Substitutions in an antibody Fv against Anaerofustis ribosomal processing cysteine protease Prp

The target, Prp: MIDISIDIKSDFIETIKLSGHAESNEKGKDLICCSISTLTISLINALTEIAKANIKADISEGFTLIEVNEKDKDKRLKSDILTKSFMLSVKGIEEENPEFIKLNITEE

The starting Fv, with heavy and light chains each numbered sequentially: VH: QVQLQESGPGLVKPSQTLSLTCSFSGFSLNDEDTVVGWIRQPSGKGLEWLAHIYWDDDTDYNPSLKSRLTISKDTSKNQVSLKITSVTAADTAVYFCARGKLIGRSLDSWGQGTLVTVSS VL: DIQMTQSTSSLSASVGDRVTITCRASQSIYSALNWYQQKPGKAVKLLIYWADDLESGVPSRFSGSGSGTDYTLTISSLQQEDFATYFCQQFLYDVDTFGQGTKLEIK

A model of the two together, with the target as the first chain:
Amino acid sequence: MIDISIDIKSDFIETIKLSGHAESNEKGKDLICCSISTLTISLINALTEIAKANIKADISEGFTLIEVNEKDKDKRLKSDILTKSFMLSVKGIEEENPEFIKLNITEE
Amino acid sequence: QVQLQESGPGLVKPSQTLSLTCSFSGFSLNDEDTVVGWIRQPSGKGLEWLAHIYWDDDTDYNPSLKSRLTISKDTSKNQVSLKITSVTAADTAVYFCARGKLIGRSLDSWGQGTLVTVSS
Amino acid sequence: DIQMTQSTSSLSASVGDRVTITCRASQSIYSALNWYQQKPGKAVKLLIYWADDLESGVPSRFSGSGSGTDYTLTISSLQQEDFATYFCQQFLYDVDTFGQGTKLEIK
Repeated sequence: MIDISIDIKSDFIETIKLSGHAESNEKGKDLICCSISTLTISLINALTEIAKANIKADISEGFTLIEVNEKDKDKRLKSDILTKSFMLSVKGIEEENPEFIKLNITEE
Repeated sequence: QVQLQESGPGLVKPSQTLSLTCSFSGFSLNDEDTVVGWIRQPSGKGLEWLAHIYWDDDTDYNPSLKSRLTISKDTSKNQVSLKITSVTAADTAVYFCARGKLIGRSLDSWGQGTLVTVSS
Repeated sequence: DIQMTQSTSSLSASVGDRVTITCRASQSIYSALNWYQQKPGKAVKLLIYWADDLESGVPSRFSGSGSGTDYTLTISSLQQEDFATYFCQQFLYDVDTFGQGTKLEIK
């Protein structure tokens, strides 16, 4: 199971954490891990190269952290679009694969 | 209080296997998100990371050394061990163990280190 | 592997000076960087984690900054006890690497 935690403060995604592995010999489970990994790396690259945001990231096997604490209004707007696009994509994958992905969203 | 202490043989002959033990208190390897690592420092040189072991038995090794390294833990004894095979004079260093957390892998507690000399 | 370079191996300063120590990564590391202090015969001490977060119990004269590939440790008013060697460490992926160290000598 892959646990995905998204923390929202004042309608802004501040923190994304991914932990765990999809333990399976099944082909479909491998595709889910690849999809999540691709979305995650794509998000990091978009935050840094498109939004030009300063982020904190840890990209370890079985664990990823992305933290966005941007105060510049333009960079915050771009980051918010990108992180919400990520959240939308992950929600869709969870809906189709609830036994492999657990999404937890915390709002403040 | 978190404390770590390294123990090792002091002197090892070339081609032998170096075995090191890290004994610790004030935390458990079963604590979620806990990592213990080994770092070494040759005399007058910088720090070189060797390996990490995590609470969930995952391990990471320095790629340049990984064929010679084995890290393991004994949770019941609050110990982490490191083995380095086929040692040479280049393995002469002070060896440290340290505790950190998965998030940030910031090594917030270090042992005082133990000197290992590889000599004929 | 991500290489960490501390271009200054030794630095001399007086008590009360503002000191900066720099660290450069061979690629962007997204603030996945820690700073450590080492004194002879003593355990290594974590000062700064995540590039700019101060470790509990570390004096507020220490601070970290930087982004991308370039990071700095600043001591705002150097004290006698700050004589030490300072290392940066990156942890972005599964492989950790340290800078070579910067020895801070007090005049």

All structures and outcomes here come from computation, not from experiment.

Trial 1. Does light D52Q with light Y93F damage binding relative to the starting design, the first reference?

Prediction: It does; binding suffers. In the reference, light Asp52 forms a salt bridge with target Lys56, and light Tyr93 rests against target Ile59. The variant cannot be placed reliably. Losing the charge is a plausible cause, but the two substitutions are not separated.

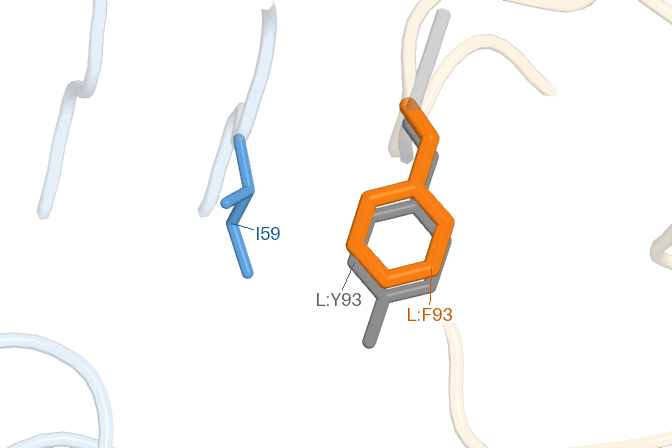
Light Y93F beside target Ile59, with the old side chain gray, the new one orange and the target blue. Only one of the repeated predictions is pictured each time, with dashes for its possible hydrogen bonds; some don't hold up in repeat predictions, and the text doesn't count them.

Trial 2. In what direction, if any, would heavy D60Y with light L92Q move binding?

Prediction: Upward, and this becomes the reference. Light Leu92 lies against target Ala57 and Ile59, with a backbone hydrogen bond to Ile59. Glutamine hydrogen-bonds to the backbone of both and packs against target Asp58 and Ile59, suggesting that an amide suits this strand. Light Tyr30 and Tyr93 gain contacts with target Ile59, while heavy Ile103 leaves target Phe63. Heavy Tyr60 only grazes target Glu61, though it may share the credit.

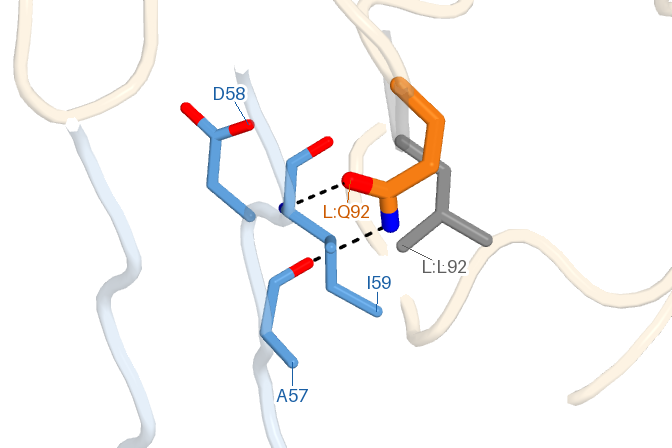
Light L92Q with target Ala57, Asp58 and Ile59.

Trial 3. If we swap in heavy L102I, does the binder hold the target any differently?

Prediction: Yes, it loses much of its hold. Heavy Leu102 leans on target Phe63, whereas the isoleucine variant has no dependable pose. Both side chains are hydrophobic, so branching next to the backbone may be what this loop tolerates poorly.

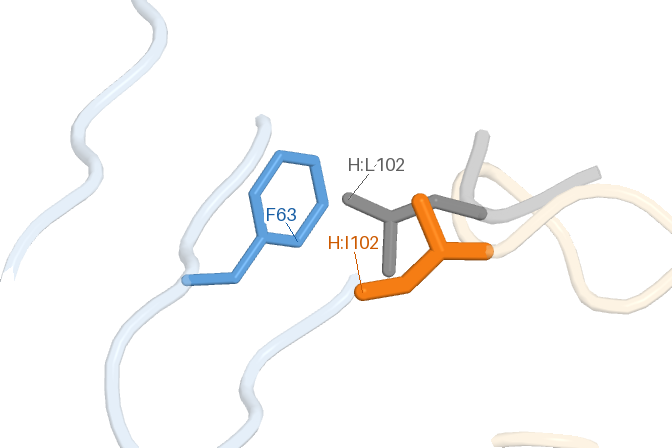
Heavy L102I with target Phe63.

Trial 4. How would light Q92V change the interaction?

Prediction: It would weaken it greatly. Light Gln92 hydrogen-bonds to the backbone of target Ala57 and Ile59. Valine's short, nonpolar side chain cannot do this, which may be why no convincing complex emerges.

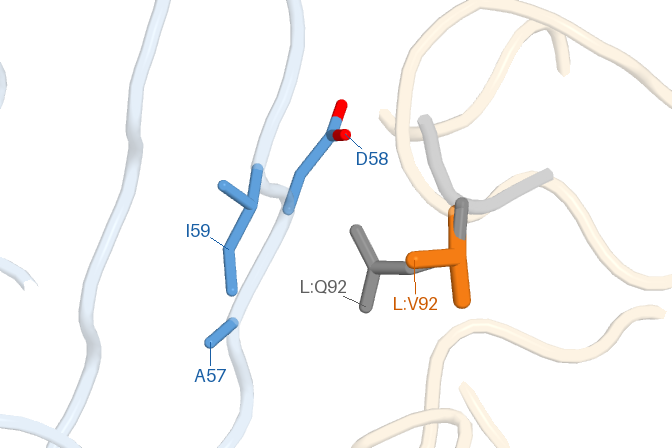
Light Q92V, laid onto the reference pose, with target Ala57, Asp58 and Ile59.

Trial 5. Does the heavy L102K variant bind more tightly than the reference?

Prediction: Yes, more tightly, and it becomes the reference. Heavy Lys102 gives up leucine's contact with target Phe63 and merely brushes target Asp58. Heavy Ile103 returns to Phe63, while light Gln92 stops packing against target Ile59. Unlike isoleucine, flexible lysine may let the loop settle, and its charge may suit the acidic surface.

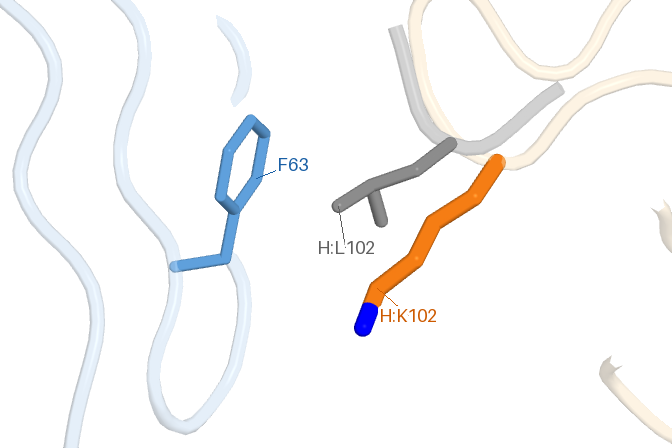
Heavy L102K with target Phe63.

Trial 6. Is light A32V with light F91Y worth making?

Prediction: Probably not; binding is expected to fall. Light Ala32 scarcely reaches target Ala57, and light Phe91 packs against target Asp58. Afterward, Val32 takes over that packing and Tyr91 hardly makes contact. Light Trp50 and Gln92 gain contacts, but light Tyr30 loses target Ile55. The added bulk may shift the fit along the strand.

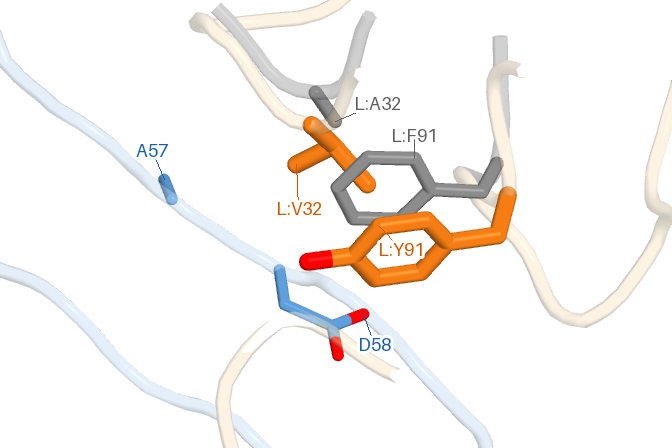
Light A32V and F91Y with target Ala57 and Asp58.

Trial 7. Does heavy R105K with light A32Y damage binding?

Prediction: It does, badly. Heavy Arg105 has a salt bridge to target Asp58 and a hydrogen bond to target Ser60, while light Ala32 just reaches target Ala57. The variant's placement is uncertain. Lysine may miss arginine's bonding geometry, tyrosine may crowd the strand, or both.

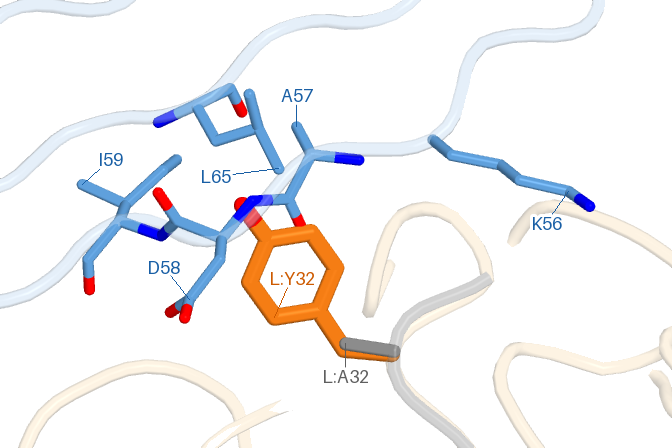
Light A32Y, laid onto the reference pose, with target Lys56 through Ile59 and Leu65.

Trial 8. Which way, if at all, would light D52W move binding?

Prediction: Downward. Light Asp52's salt bridge to target Lys56 gives way to tryptophan packing against target Asn54, Lys56 and Asn69. Light Ser31 gains a hydrogen bond to the backbone of target Ile55, but light Tyr30 loses that residue. Broader contact apparently does not repay the lost charge pairing.

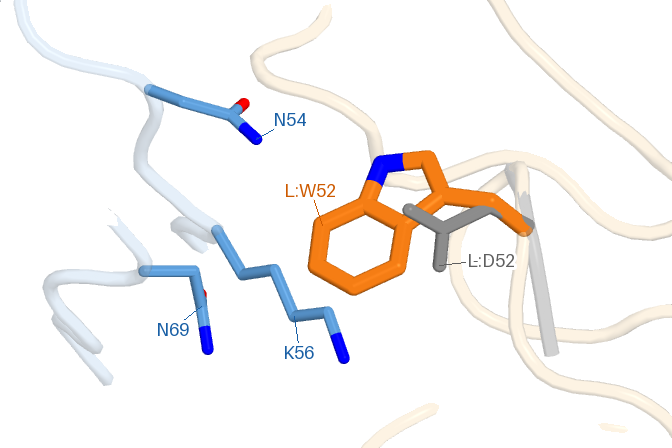
Light D52W with target Asn54, Lys56 and Asn69.

Trial 9. With heavy R105N and light Y93L swapped in, does the binder hold on any differently?

Prediction: Yes, far more weakly, with no trustworthy pose. Asparagine cannot reproduce heavy Arg105's salt bridge to target Asp58. Light Tyr93 packs against target Ile59 and pairs with its backbone, an arrangement leucine might disturb. Either substitution could be responsible.

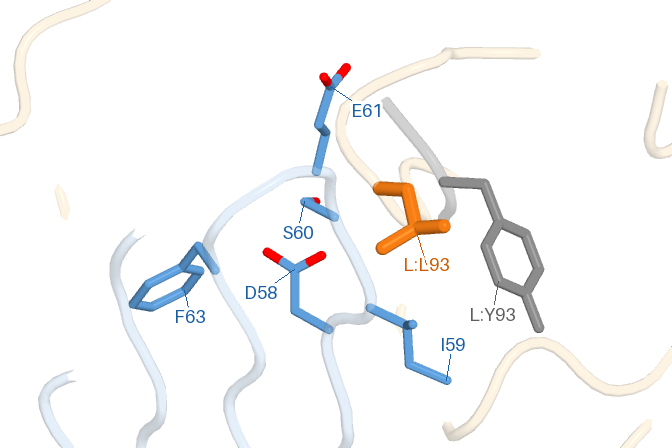
Light Y93L, laid onto the reference pose, with target Asp58 through Glu61 and Phe63.

Trial 10. How would heavy R105F with light Y30D change the interaction?

Prediction: They would weaken it sharply. Light Tyr30 nestles between target helix residues Ile44 and Thr48 and target Ile55, Ala57 and Ile59, pairing with Ala57's backbone. Aspartate probably suits this largely hydrophobic patch poorly, and phenylalanine removes heavy Arg105's charge opposite target Asp58. No reliable complex results.

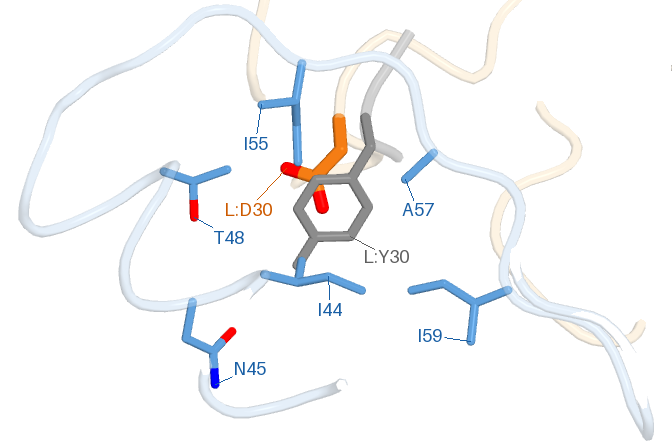
Light Y30D, laid onto the reference pose, with target Ile44, Asn45, Thr48, Ile55, Ala57 and Ile59.

Trial 11. Does the variant with light W50L and light D52R bind more tightly than the reference?

Prediction: No, far less tightly. Light Trp50 covers target Lys56, Ala57, Asp58 and Leu65, and light Asp52 pairs with Lys56. The new pose is unresolved, but leucine offers less surface and arginine would likely repel that lysine.

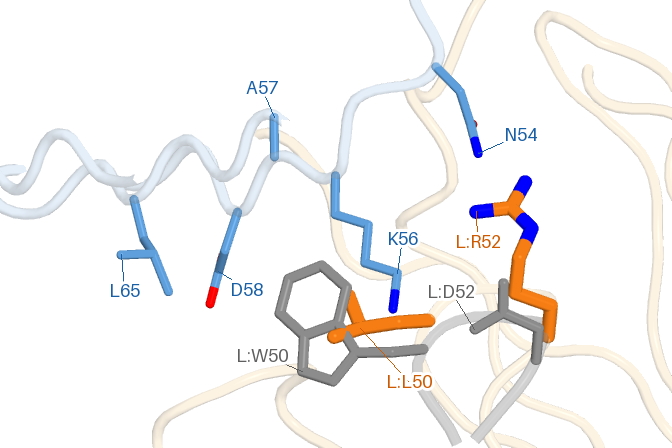
Light W50L and D52R with target Asn54, Lys56, Ala57, Asp58 and Leu65.

Trial 12. Is light Y30S with light S31N worthwhile?

Prediction: Probably not; binding is expected to fall steeply. Light Tyr30 fills the hydrophobic patch, and light Ser31 touches target Lys56. The variant finds no clear position on the target. Serine may be too small to replace the ring, although this pair alone cannot assign blame.

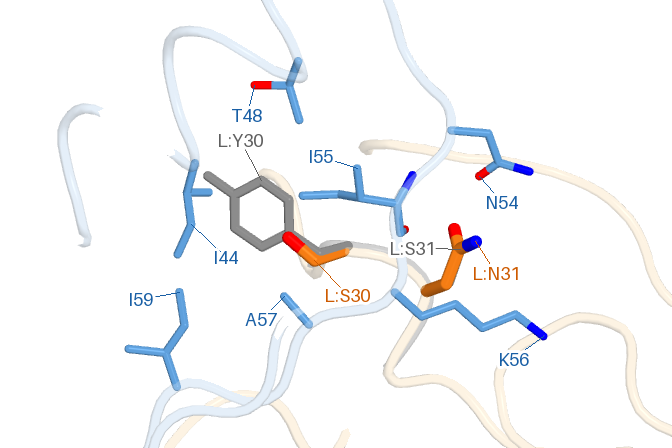
Light Y30S and S31N, laid onto the reference pose, with target Ile44, Thr48, Asn54 through Ala57, and Ile59.

Trial 13. Does heavy W55H with light S31N damage binding?

Prediction: It doesn't; binding improves, giving a new reference. Light Asn31 keeps serine's contact with target Lys56 and adds hydrogen bonds to target Asn54 and the backbone of target Ile55. The backbone of light Gly66, in the framework, also bonds to Asn54. Heavy position 55 makes no lasting contact either way, so the asparagine is the likelier, though unproven, contributor. This also points toward light Y30S as the problem in trial 12.

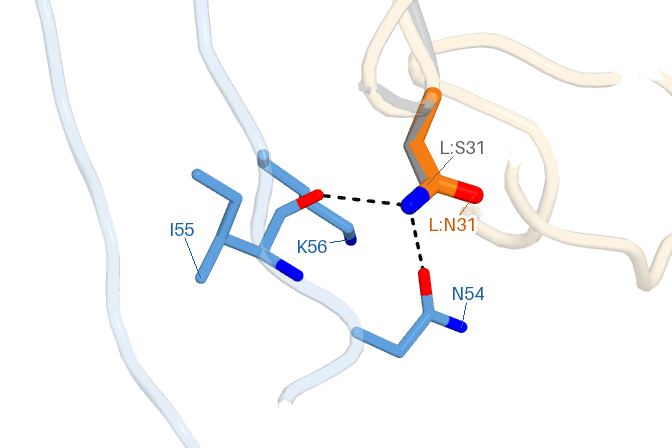
Light S31N with target Asn54, Ile55 and Lys56.

Trial 14. In what direction, if any, would heavy R105T move binding?

Prediction: Downward. In this reference heavy Arg105 only skims target Ser60, and threonine makes no consistent contact. That difference explains little, though positive charge near target Asp58 may still matter.

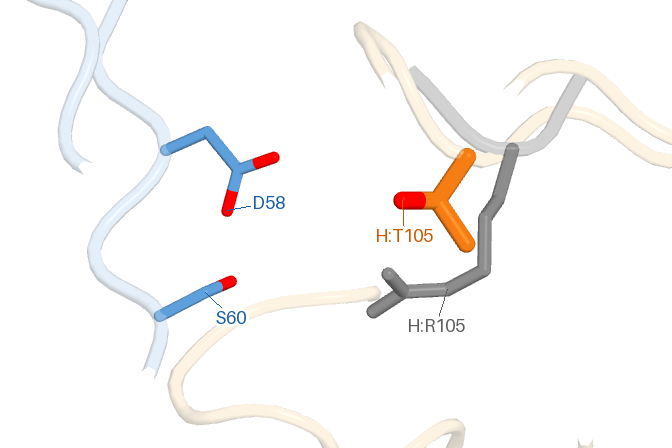
Heavy R105T with target Asp58 and Ser60.

Trial 15. If we swap in light Y30M and light Q92V, does the hold change?

Prediction: Yes, it loosens greatly. Light Met30 keeps tyrosine's backbone bond and some packing, but misses target Ile44 and Ile59. Light Val92 bonds backbone to backbone with target Ile59 but lacks glutamine's bond to target Ala57. Light Gly66, Tyr93 and Asp94 also lose hydrogen bonds. Since Q92V alone fares badly in trial 4, methionine's share is unclear.

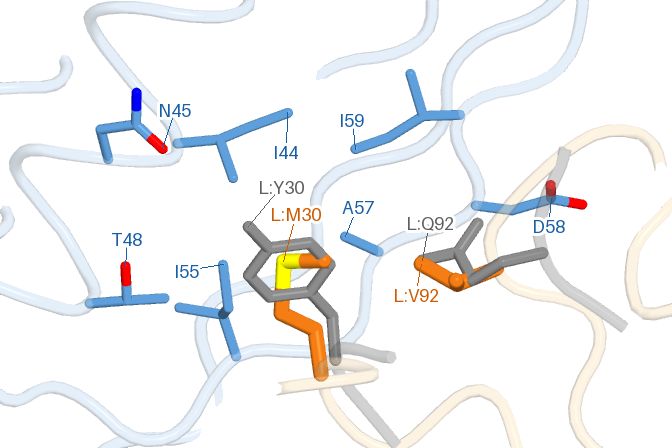
Light Y30M and Q92V with target Ile44, Asn45, Thr48, Ile55 and Ala57 through Ile59.

Trial 16. How would heavy N30D with light D96L change the interaction?

Prediction: They would strengthen it, and both are kept. Neither position steadily contacts the target before or after, yet heavy Arg105 regains its salt bridge with target Asp58. The effect looks indirect and cannot be assigned to either substitution.

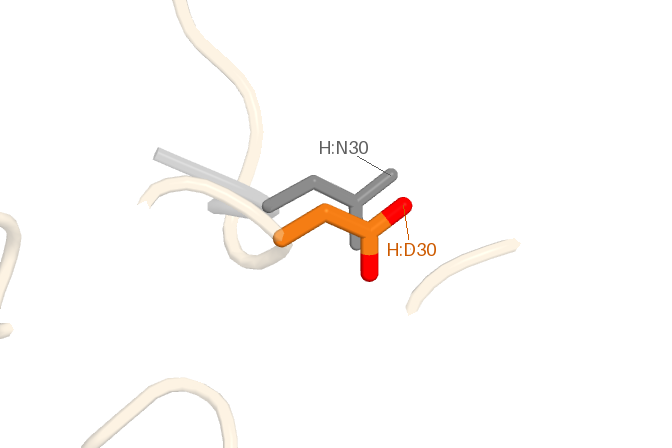
Heavy N30D, with no target residue close enough to draw.

The best design overall, predicted to bind far better than the start, carries heavy N30D, W55H, D60Y and L102K with light S31N, L92Q and D96L: VH: QVQLQESGPGLVKPSQTLSLTCSFSGFSLDDEDTVVGWIRQPSGKGLEWLAHIYHDDDTYYNPSLKSRLTISKDTSKNQVSLKITSVTAADTAVYFCARGKKIGRSLDSWGQGTLVTVSS VL: DIQMTQSTSSLSASVGDRVTITCRASQSIYNALNWYQQKPGKAVKLLIYWADDLESGVPSRFSGSGSGTDYTLTISSLQQEDFATYFCQQFQYDVLTFGQGTKLEIK

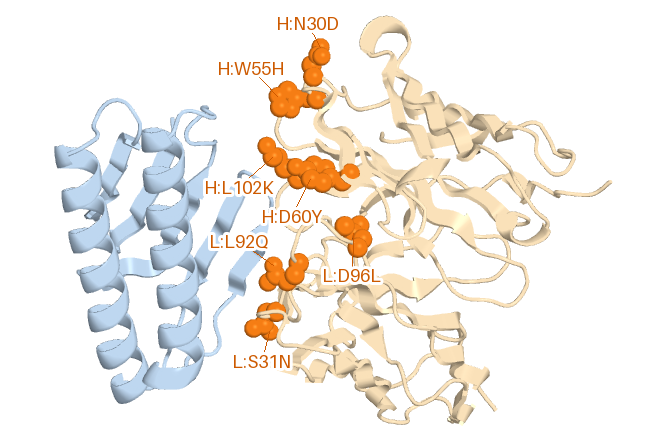
The final complex, with the target pale blue, the binder pale orange and side chains that differ from the start as orange spheres.

The predictions favor a binder whose light chain follows the target strand from Lys56 to Ser60. They favor large aromatics at light Tyr30, in the hydrophobic patch beside the helix, and light Trp50, across the strand, with light Phe91 and Tyr93 packing alongside. Amides at light Asn31 and Gln92 reach the target backbone. Charges are best matched, with light Asp52 and Asp53 facing target Lys56 and heavy Arg105 facing target Asp58. Hydrophobic heavy Ile103 covers target Phe63, with lysine preferred at heavy 102.

Single substitutions argue against isoleucine at heavy 102, threonine at heavy 105, tryptophan at light 52 and valine at light 92. Paired ones suggest, less certainly, avoiding extra bulk at light 32, positive charge at light 52 and loss of the rings at light 30 and 50.